# Mutating a nanobody against aminodeoxychorismate/anthranilate synthase component II

The target is aminodeoxychorismate/anthranilate synthase component II from Flavobacteriales.

Target sequence: MQQILLIDNFDSFTYNVKHYLTSLGAQVQVVRNNVEILNLSDYDKIVLSPGPGLPADAGRMMSLIREIGGEIPVLGICLGMQAISVHLGGEIFNQENVKHGVQESVSCGDSELFRGLPNEIEVGLYHSWAVKEHSNYSVTARSASGAIMAIENTEQKLYGVQFHPESIMTPNGMEILENFLRLR

Starting nanobody, numbered sequentially along the chain: QVQLQESGGGLVQAGGSLRLSCAASGTFSIIIAMGWYRQAPGKEREFVATIFRDGFTNYADSVKGRFTISRDNAKNTVYLQMNSLKPEDTAVYYCAVAVRLPSSKRRSKSYWGQGTQVTVSS

All structures and binding outcomes here are computed predictions, not laboratory measurements.

## Gly35→Asp/Asp54→Lys/Arg106→Gly

What happens when each of the binder's CDR loops changes charge? The mutant is predicted to be very harmful, and it cannot be placed reliably on the target. In the starting design, our baseline, Arg106 forms a salt bridge with target Glu178, while Gly35 and Asp54 only graze target Ile168 and His19, respectively. An acid beside the hydrophobic Ile168 may be costly, but no mutation can be singled out.

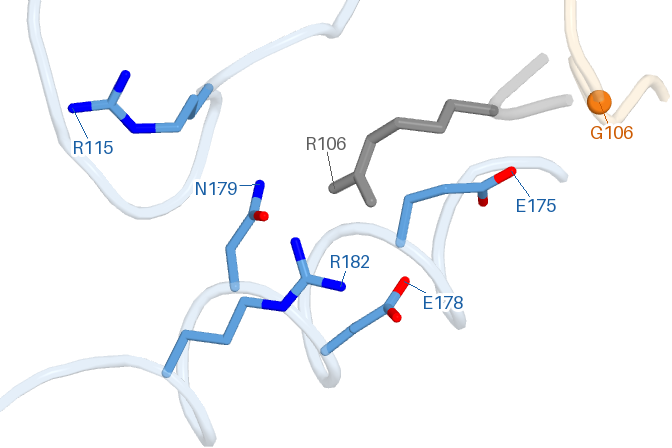
Arg106→Gly laid onto the earlier pose, with the old side chain gray, the new one orange, and target residues including Glu175 and Glu178 blue. Dashes in these pictures mark polar contacts in a single prediction; the discussion ignores those that don't recur across predictions.

## Ser110→Gly

Does the small side chain at CDR3 position 110 matter? Removing it is predicted to be harmful. Serine rests against target Pro171, whereas glycine only brushes that proline and target Glu122. Lost packing or a looser backbone could be responsible.

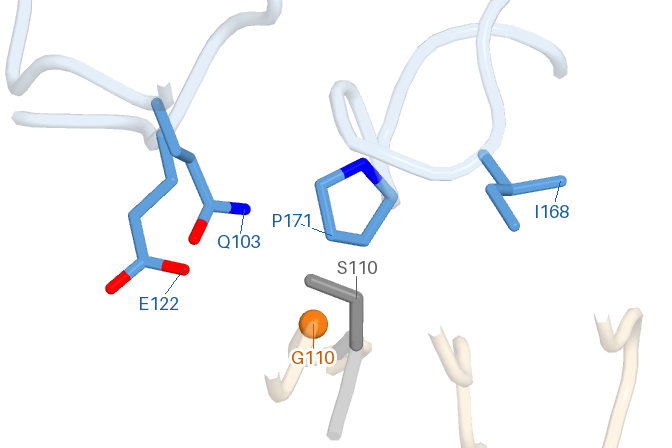
Ser110→Gly beside target Gln103, Glu122, Ile168 and Pro171.

## Arg106→Thr

Can a short, neutral threonine stand in for this CDR3 arginine? The swap is predicted to be harmless, with no gain, so the baseline stays. Arginine contacts target Glu175, Glu178 and Asn179, but also sits near the like charge of target Arg182. Threonine instead hydrogen-bonds with target Gly116 and Asn172, which may offset the lost salt bridge.

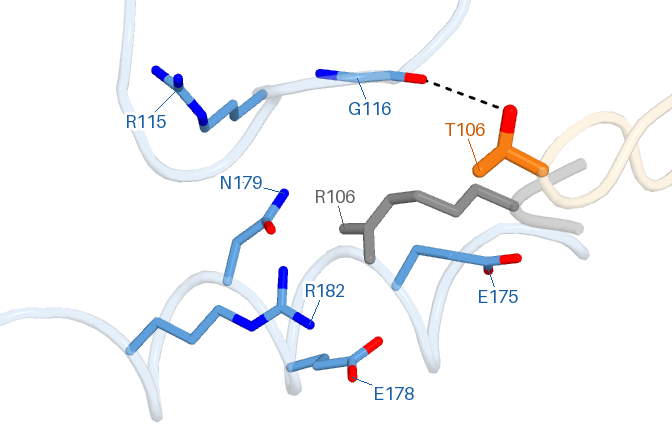
Arg106→Thr among target Gly116, Glu175, Glu178 and Arg182.

## Thr50→Arg/Ser110→Ala

How does an arginine in CDR2 fare alongside an alanine in CDR3? The pair is predicted to be very harmful, leaving no trustworthy model of the complex. In the baseline, Thr50 lies against target Ile168 and Ser110 against target Pro171. A long, charged side chain may fit poorly beside that isoleucine, though the alanine could share the blame.

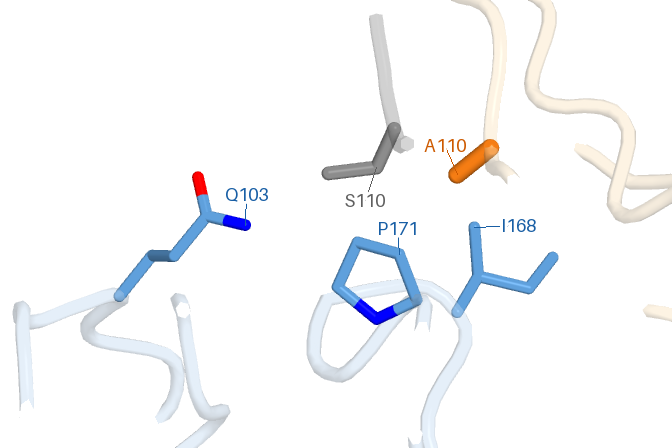
Ser110→Ala with target Gln103, Ile168 and Pro171.

## Asn58→Ser

What does a shorter polar side chain do at CDR2 position 58? It is predicted to be helpful, and this mutant becomes the baseline. Asparagine hydrogen-bonds to target Asn16 and the backbone of target Ser12. Serine keeps only the bond to Asn16, while binder Phe56 gains contact with that same residue. The smaller side chain may let the loop settle better against the target helix.

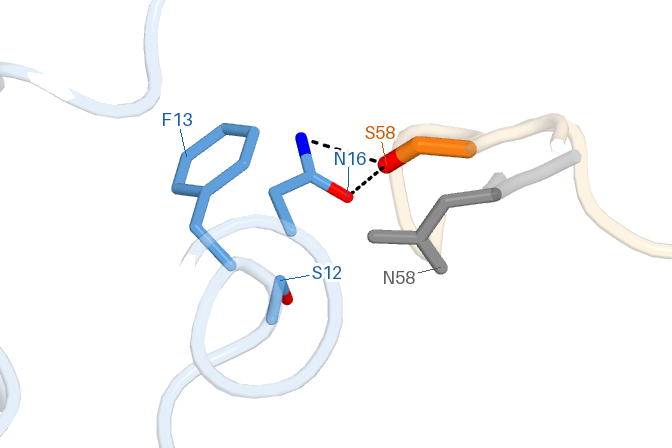
Asn58→Ser next to target Ser12, Phe13 and Asn16.

## Phe56→Trp/Ser108→Leu

What comes of adding hydrophobic bulk in both CDR2 and CDR3? The result is predicted to be very harmful. Trp56 keeps phenylalanine's contact with target His19, reaches target Tyr15 and hydrogen-bonds to target Asn16. Leu108 still meets target Pro171 but also leans on target Glu175, which loses its salbridge partner, binder Arg100. New contacts can evidently come at the expense of old ones.

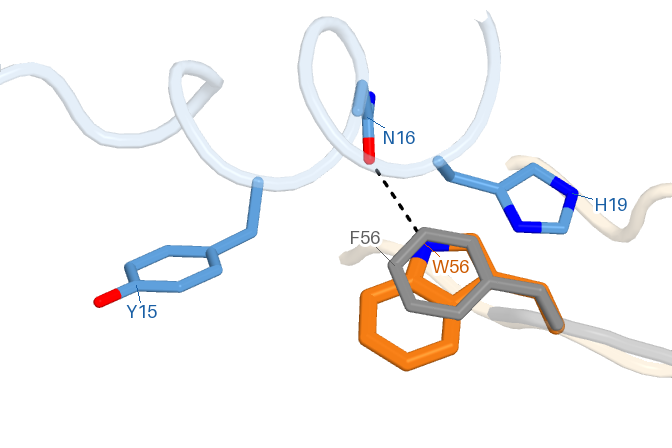
Phe56→Trp against target Tyr15, Asn16 and His19.

## Asp54→Glu/Arg107→His

Do a longer acid in CDR2 and a histidine in CDR3 make a difference? Together they are predicted to be harmless but no better, and neither is carried forward. Glu54 retains aspartate's hydrogen bond to target His19 and adds packing there. His107 rests on target Pro118, which arginine only skims.

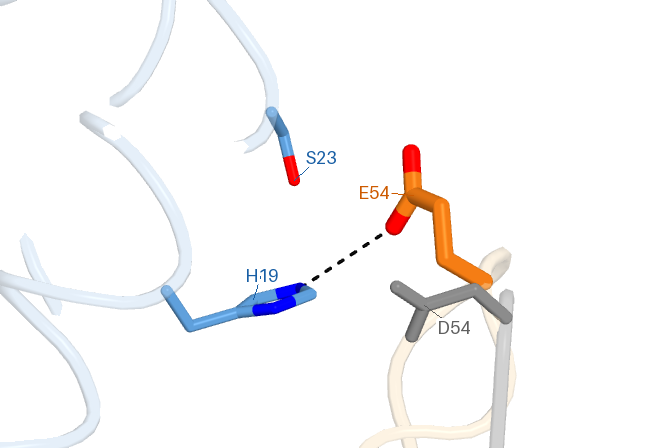
Asp54→Glu near target His19 and Ser23.

## Phe56→Met

Can a flexible methionine replace the aromatic ring in CDR2? On this baseline, it is predicted to be harmful. Phenylalanine covers target Asn16 and His19, while methionine meets only His19, suggesting that the flat ring fits this pose better. Elsewhere, binder Glu44 gains a hydrogen bond to target His100, and binder Ser110 loses one to target Gln103.

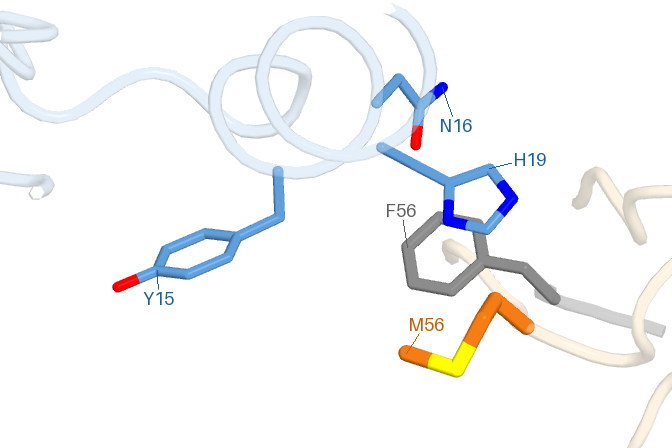
Phe56→Met beside target Tyr15, Asn16 and His19.

## Arg106→Gln/Ser110→Val

What if CDR3 gives up a charge and a hydroxyl? This is predicted to be harmless, leaving the baseline in place. Gln106 stays against target Glu175 but forfeits the salt bridge to target Glu178. Val110 trades serine's hydrogen bond to target Gln103 for packing against target Gln103, Met169 and Pro171. Again, the arginine appears replaceable.

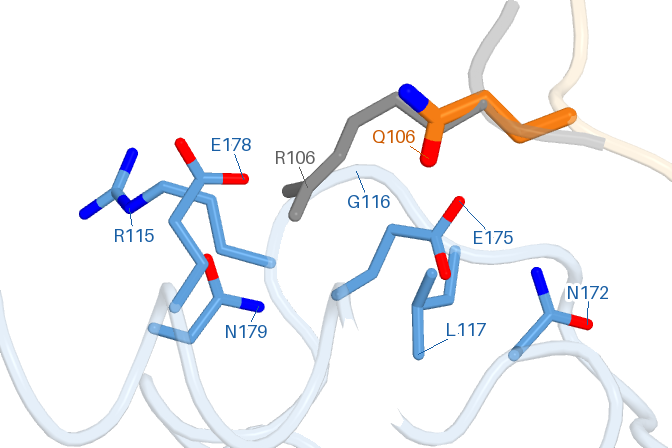
Arg106→Gln among target Asn172, Glu175, Glu178 and Asn179.

## Ser58→Gly/Ala96→Asp

How does the binder respond to a glycine in CDR2 and an acid in CDR3? The combination is predicted to be very harmful. Gly58 cannot make serine's hydrogen bond to target Asn16. Asp96 presses against target Ile168, which alanine hardly reaches. Burying a charge against a hydrophobic side chain is a plausible cost, but either mutation could contribute.

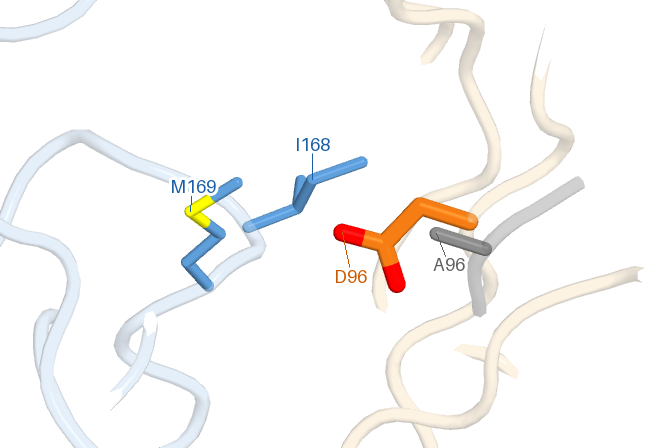
Ala96→Asp facing target Ile168 and Met169.

## Asp54→Glu/Ala98→Gln/Ser108→Ala

What follows from lengthening positions 54 and 98 while trimming 108? This mutant is predicted to be harmful. In CDR3, Gln98 replaces alanine's packing against target Pro171 with hydrogen bonds to that residue's backbone and to target Tyr20. Glu54 and Ala108 keep their partners, target His19 and Pro171. Losses elsewhere may outweigh the gains: binder Phe56, Asp61 and Arg100 lose interactions with target Asn16, Ser12 and Glu175, respectively.

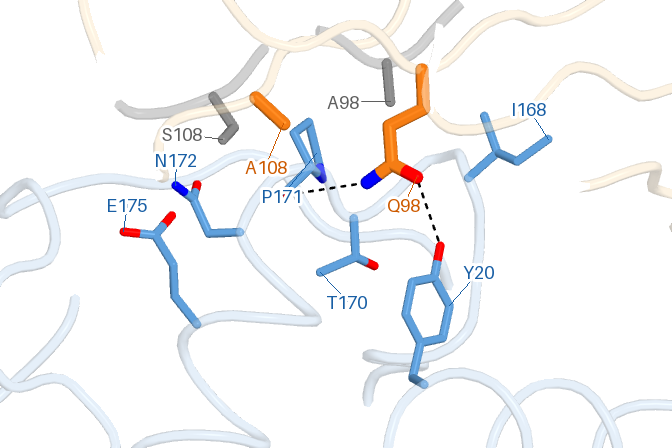
Ala98→Gln/Ser108→Ala with target Tyr20, Ile168, Pro171 and Glu175.

## Ala98→Leu/Arg106→Tyr/Ser108→Thr

How does a more hydrophobic CDR3 fare? It is predicted to be harmful. Leu98 touches target Pro171 as alanine does, and Thr108 exchanges packing on that proline for a hydrogen bond to its backbone. Tyr106 loses arginine's polar network and scarcely reaches target Glu175 and Glu178. Unlike threonine or glutamine here, it makes no hydrogen bond to the target, which may explain part of the decline.

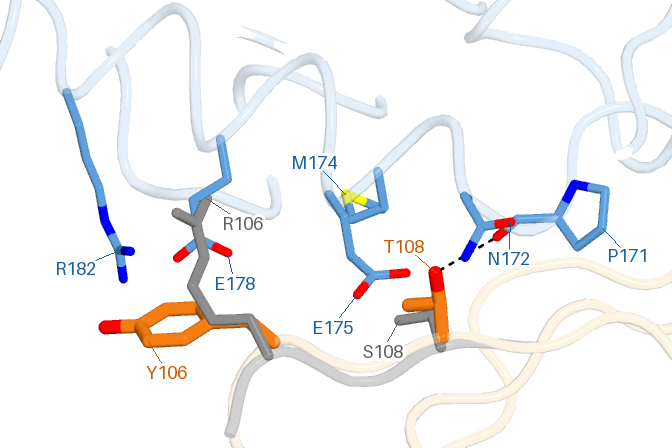
Arg106→Tyr/Ser108→Thr near target Pro171, Glu175 and Glu178, with the old binder laid onto the new pose.

## Ser108→Phe

What does an aromatic ring do at CDR3 position 108? It is predicted to be harmful. Serine sits against target Pro171, whereas phenylalanine lies against target Leu24 and Met174. Binder Arg100 loses its salt bridge to target Glu175, and binder Arg106 its backbone hydrogen bond to target Asn172, suggesting that the ring displaces the loop.

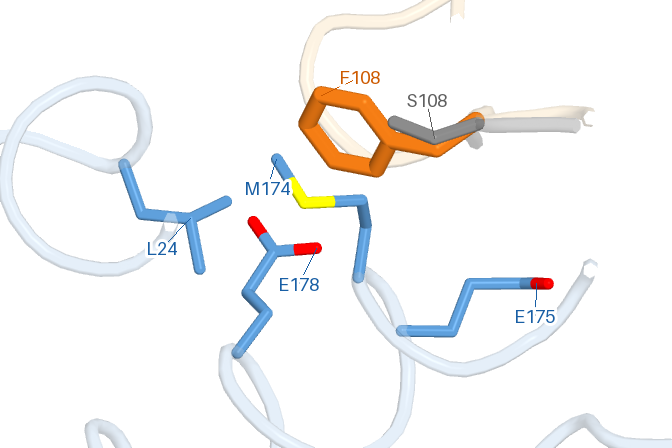
Ser108→Phe near target Leu24, Met174 and Glu175, with the old binder laid onto the new pose.

## Met34→Leu/Phe56→Ile/Ser58→Tyr

What if CDR2's ring moves from position 56 to 58, with a conservative swap in CDR1? The mutant is predicted to be very harmful. Tyr58 spreads over target Tyr15, Asn16 and His19 but lacks serine's hydrogen bond to Asn16. Ile56 loses nearly all of phenylalanine's contact, while position 34 remains at the fringe of target Ile168. The CDR2 mutations seem the likelier cause, though neither is isolated.

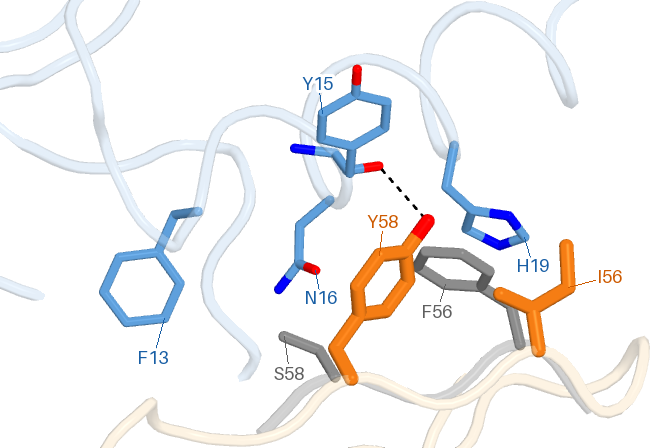
Phe56→Ile/Ser58→Tyr against target Phe13, Tyr15, Asn16 and His19.

## Ser108→Arg

Does a positive charge suit position 108? It is predicted to be very harmful. Arginine keeps the contact with target Pro171 and even adds a salt bridge to target Glu175. However, binder Tyr37 shifts from target Met169 to Tyr126, and binder Phe56 and Asp61 lose interactions with target Asn16 and Ser12. Accommodating the long side chain seems to disturb distant parts of the interface.

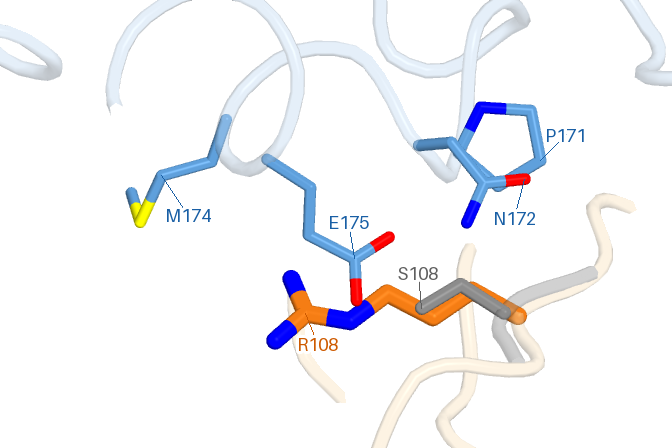
Ser108→Arg beside target Pro171, Asn172, Met174 and Glu175.

## Val99→Ala/Ser108→Ala

What happens when two CDR3 residues shrink to alanine? The pair is predicted to be helpful, and both mutations join the baseline. Position 99 has no consistent target contact before or after, and Ala108 rests on target Pro171 just as serine does. The contacts do not explain the gain or show which mutation produces it.

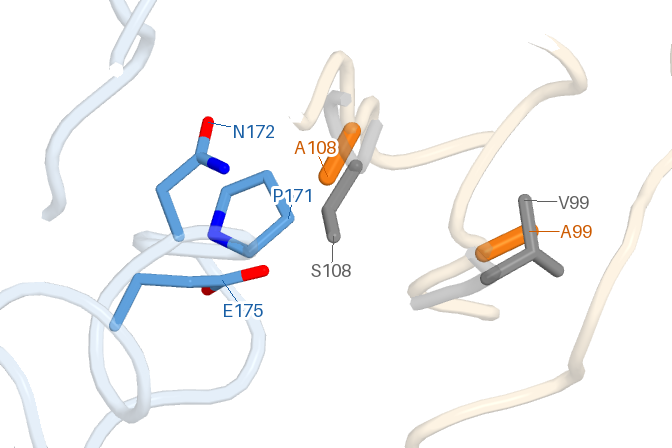
Val99→Ala/Ser108→Ala with target Pro171, Asn172 and Glu175.

## Phe56→Met/Arg107→His

How do these two familiar mutations behave together on the new baseline? They are predicted to be harmful. Phe56 now spans target Tyr15, Asn16 and His19, and methionine again keeps only His19. His107 makes firmer contact with target Pro118 than arginine does. Given the earlier result for methionine alone, lost helix coverage is the likelier cause.

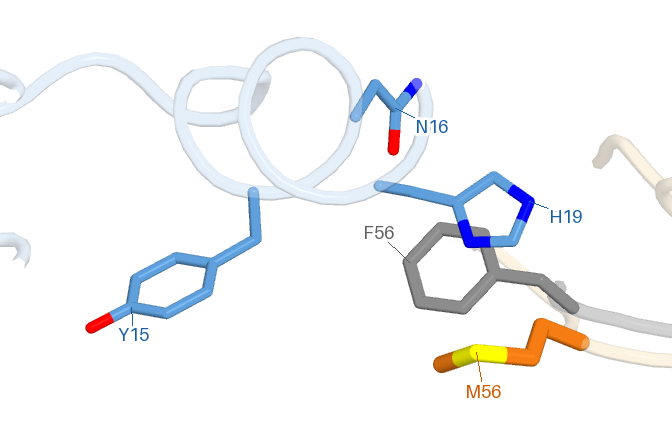
Phe56→Met alongside target Tyr15, Asn16 and His19.

## Asp54→Glu/Phe56→Met/Ala98→Gln

What if that methionine comes with longer side chains at 54 and 98? The combination is predicted to be helpful and becomes the baseline. Glu54 hydrogen-bonds to target Ser23 in place of His19, and Met56 leaves target Tyr15 and Asn16 to lie across His19 and Thr22. Where Ala98 simply touches target Pro171, Gln98 hydrogen-bonds to its backbone and to target Tyr20.

Each of these mutations also appears in a harmful mutant. Together, on this baseline, they may let CDR2 sit farther along the target helix, so the credit belongs to the set.

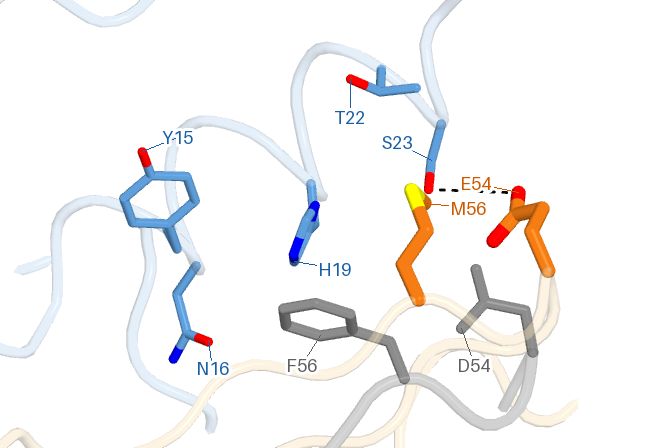
Asp54→Glu/Phe56→Met along target Tyr15, Asn16, His19, Thr22 and Ser23.

## What this target wants from a binder

The best design carries Asp54→Glu/Phe56→Met/Asn58→Ser/Ala98→Gln/Val99→Ala/Ser108→Ala and is predicted to be far better than the start.

Its sequence is: QVQLQESGGGLVQAGGSLRLSCAASGTFSIIIAMGWYRQAPGKEREFVATIFREGMTSYADSVKGRFTISRDNAKNTVYLQMNSLKPEDTAVYYCAVQARLPSSKRRAKSYWGQGTQVTVSS

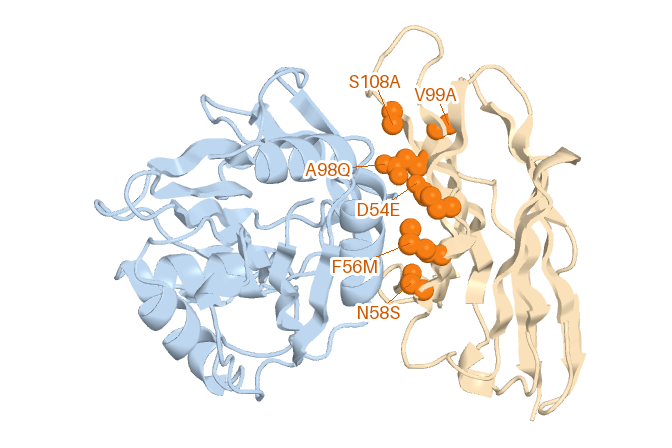
The whole final complex, with the target pale blue, the binder pale orange, and side chains that differ from the start as orange spheres.

The predictions favor a binder that holds both the target helix from Phe13 to Ser23 and the target loop from Ser167 to Pro171. Along the helix, they favor a small hydrogen-bonding serine at binder position 58, with binder Phe47 and Phe52, never varied here, supplying aromatic packing. Position 56 needs a hydrophobic side chain matched to its neighbors: phenylalanine on the earlier baselines, or methionine together with Glu54 and Gln98. That glutamine links the target's helix and loop through hydrogen bonds.

On the target loop, Ile168 and Met169 meet the binder's framework aromatics Tyr37 and Trp112. Nearby, the predictions favor a small residue at binder position 108, such as alanine or serine, and a side chain at 110 over glycine. Binder Arg106 and Arg107 pair with target Glu178 and Glu175, but both positions tolerate some other polar residues.

The predictions argue against bulk at binder position 108 and, less certainly, against charges at 35, 50 and 96 near target Ile168, which appear only alongside other mutations. Above all, they favor mutations that fit together over a new contact gained at the expense of the surrounding interface.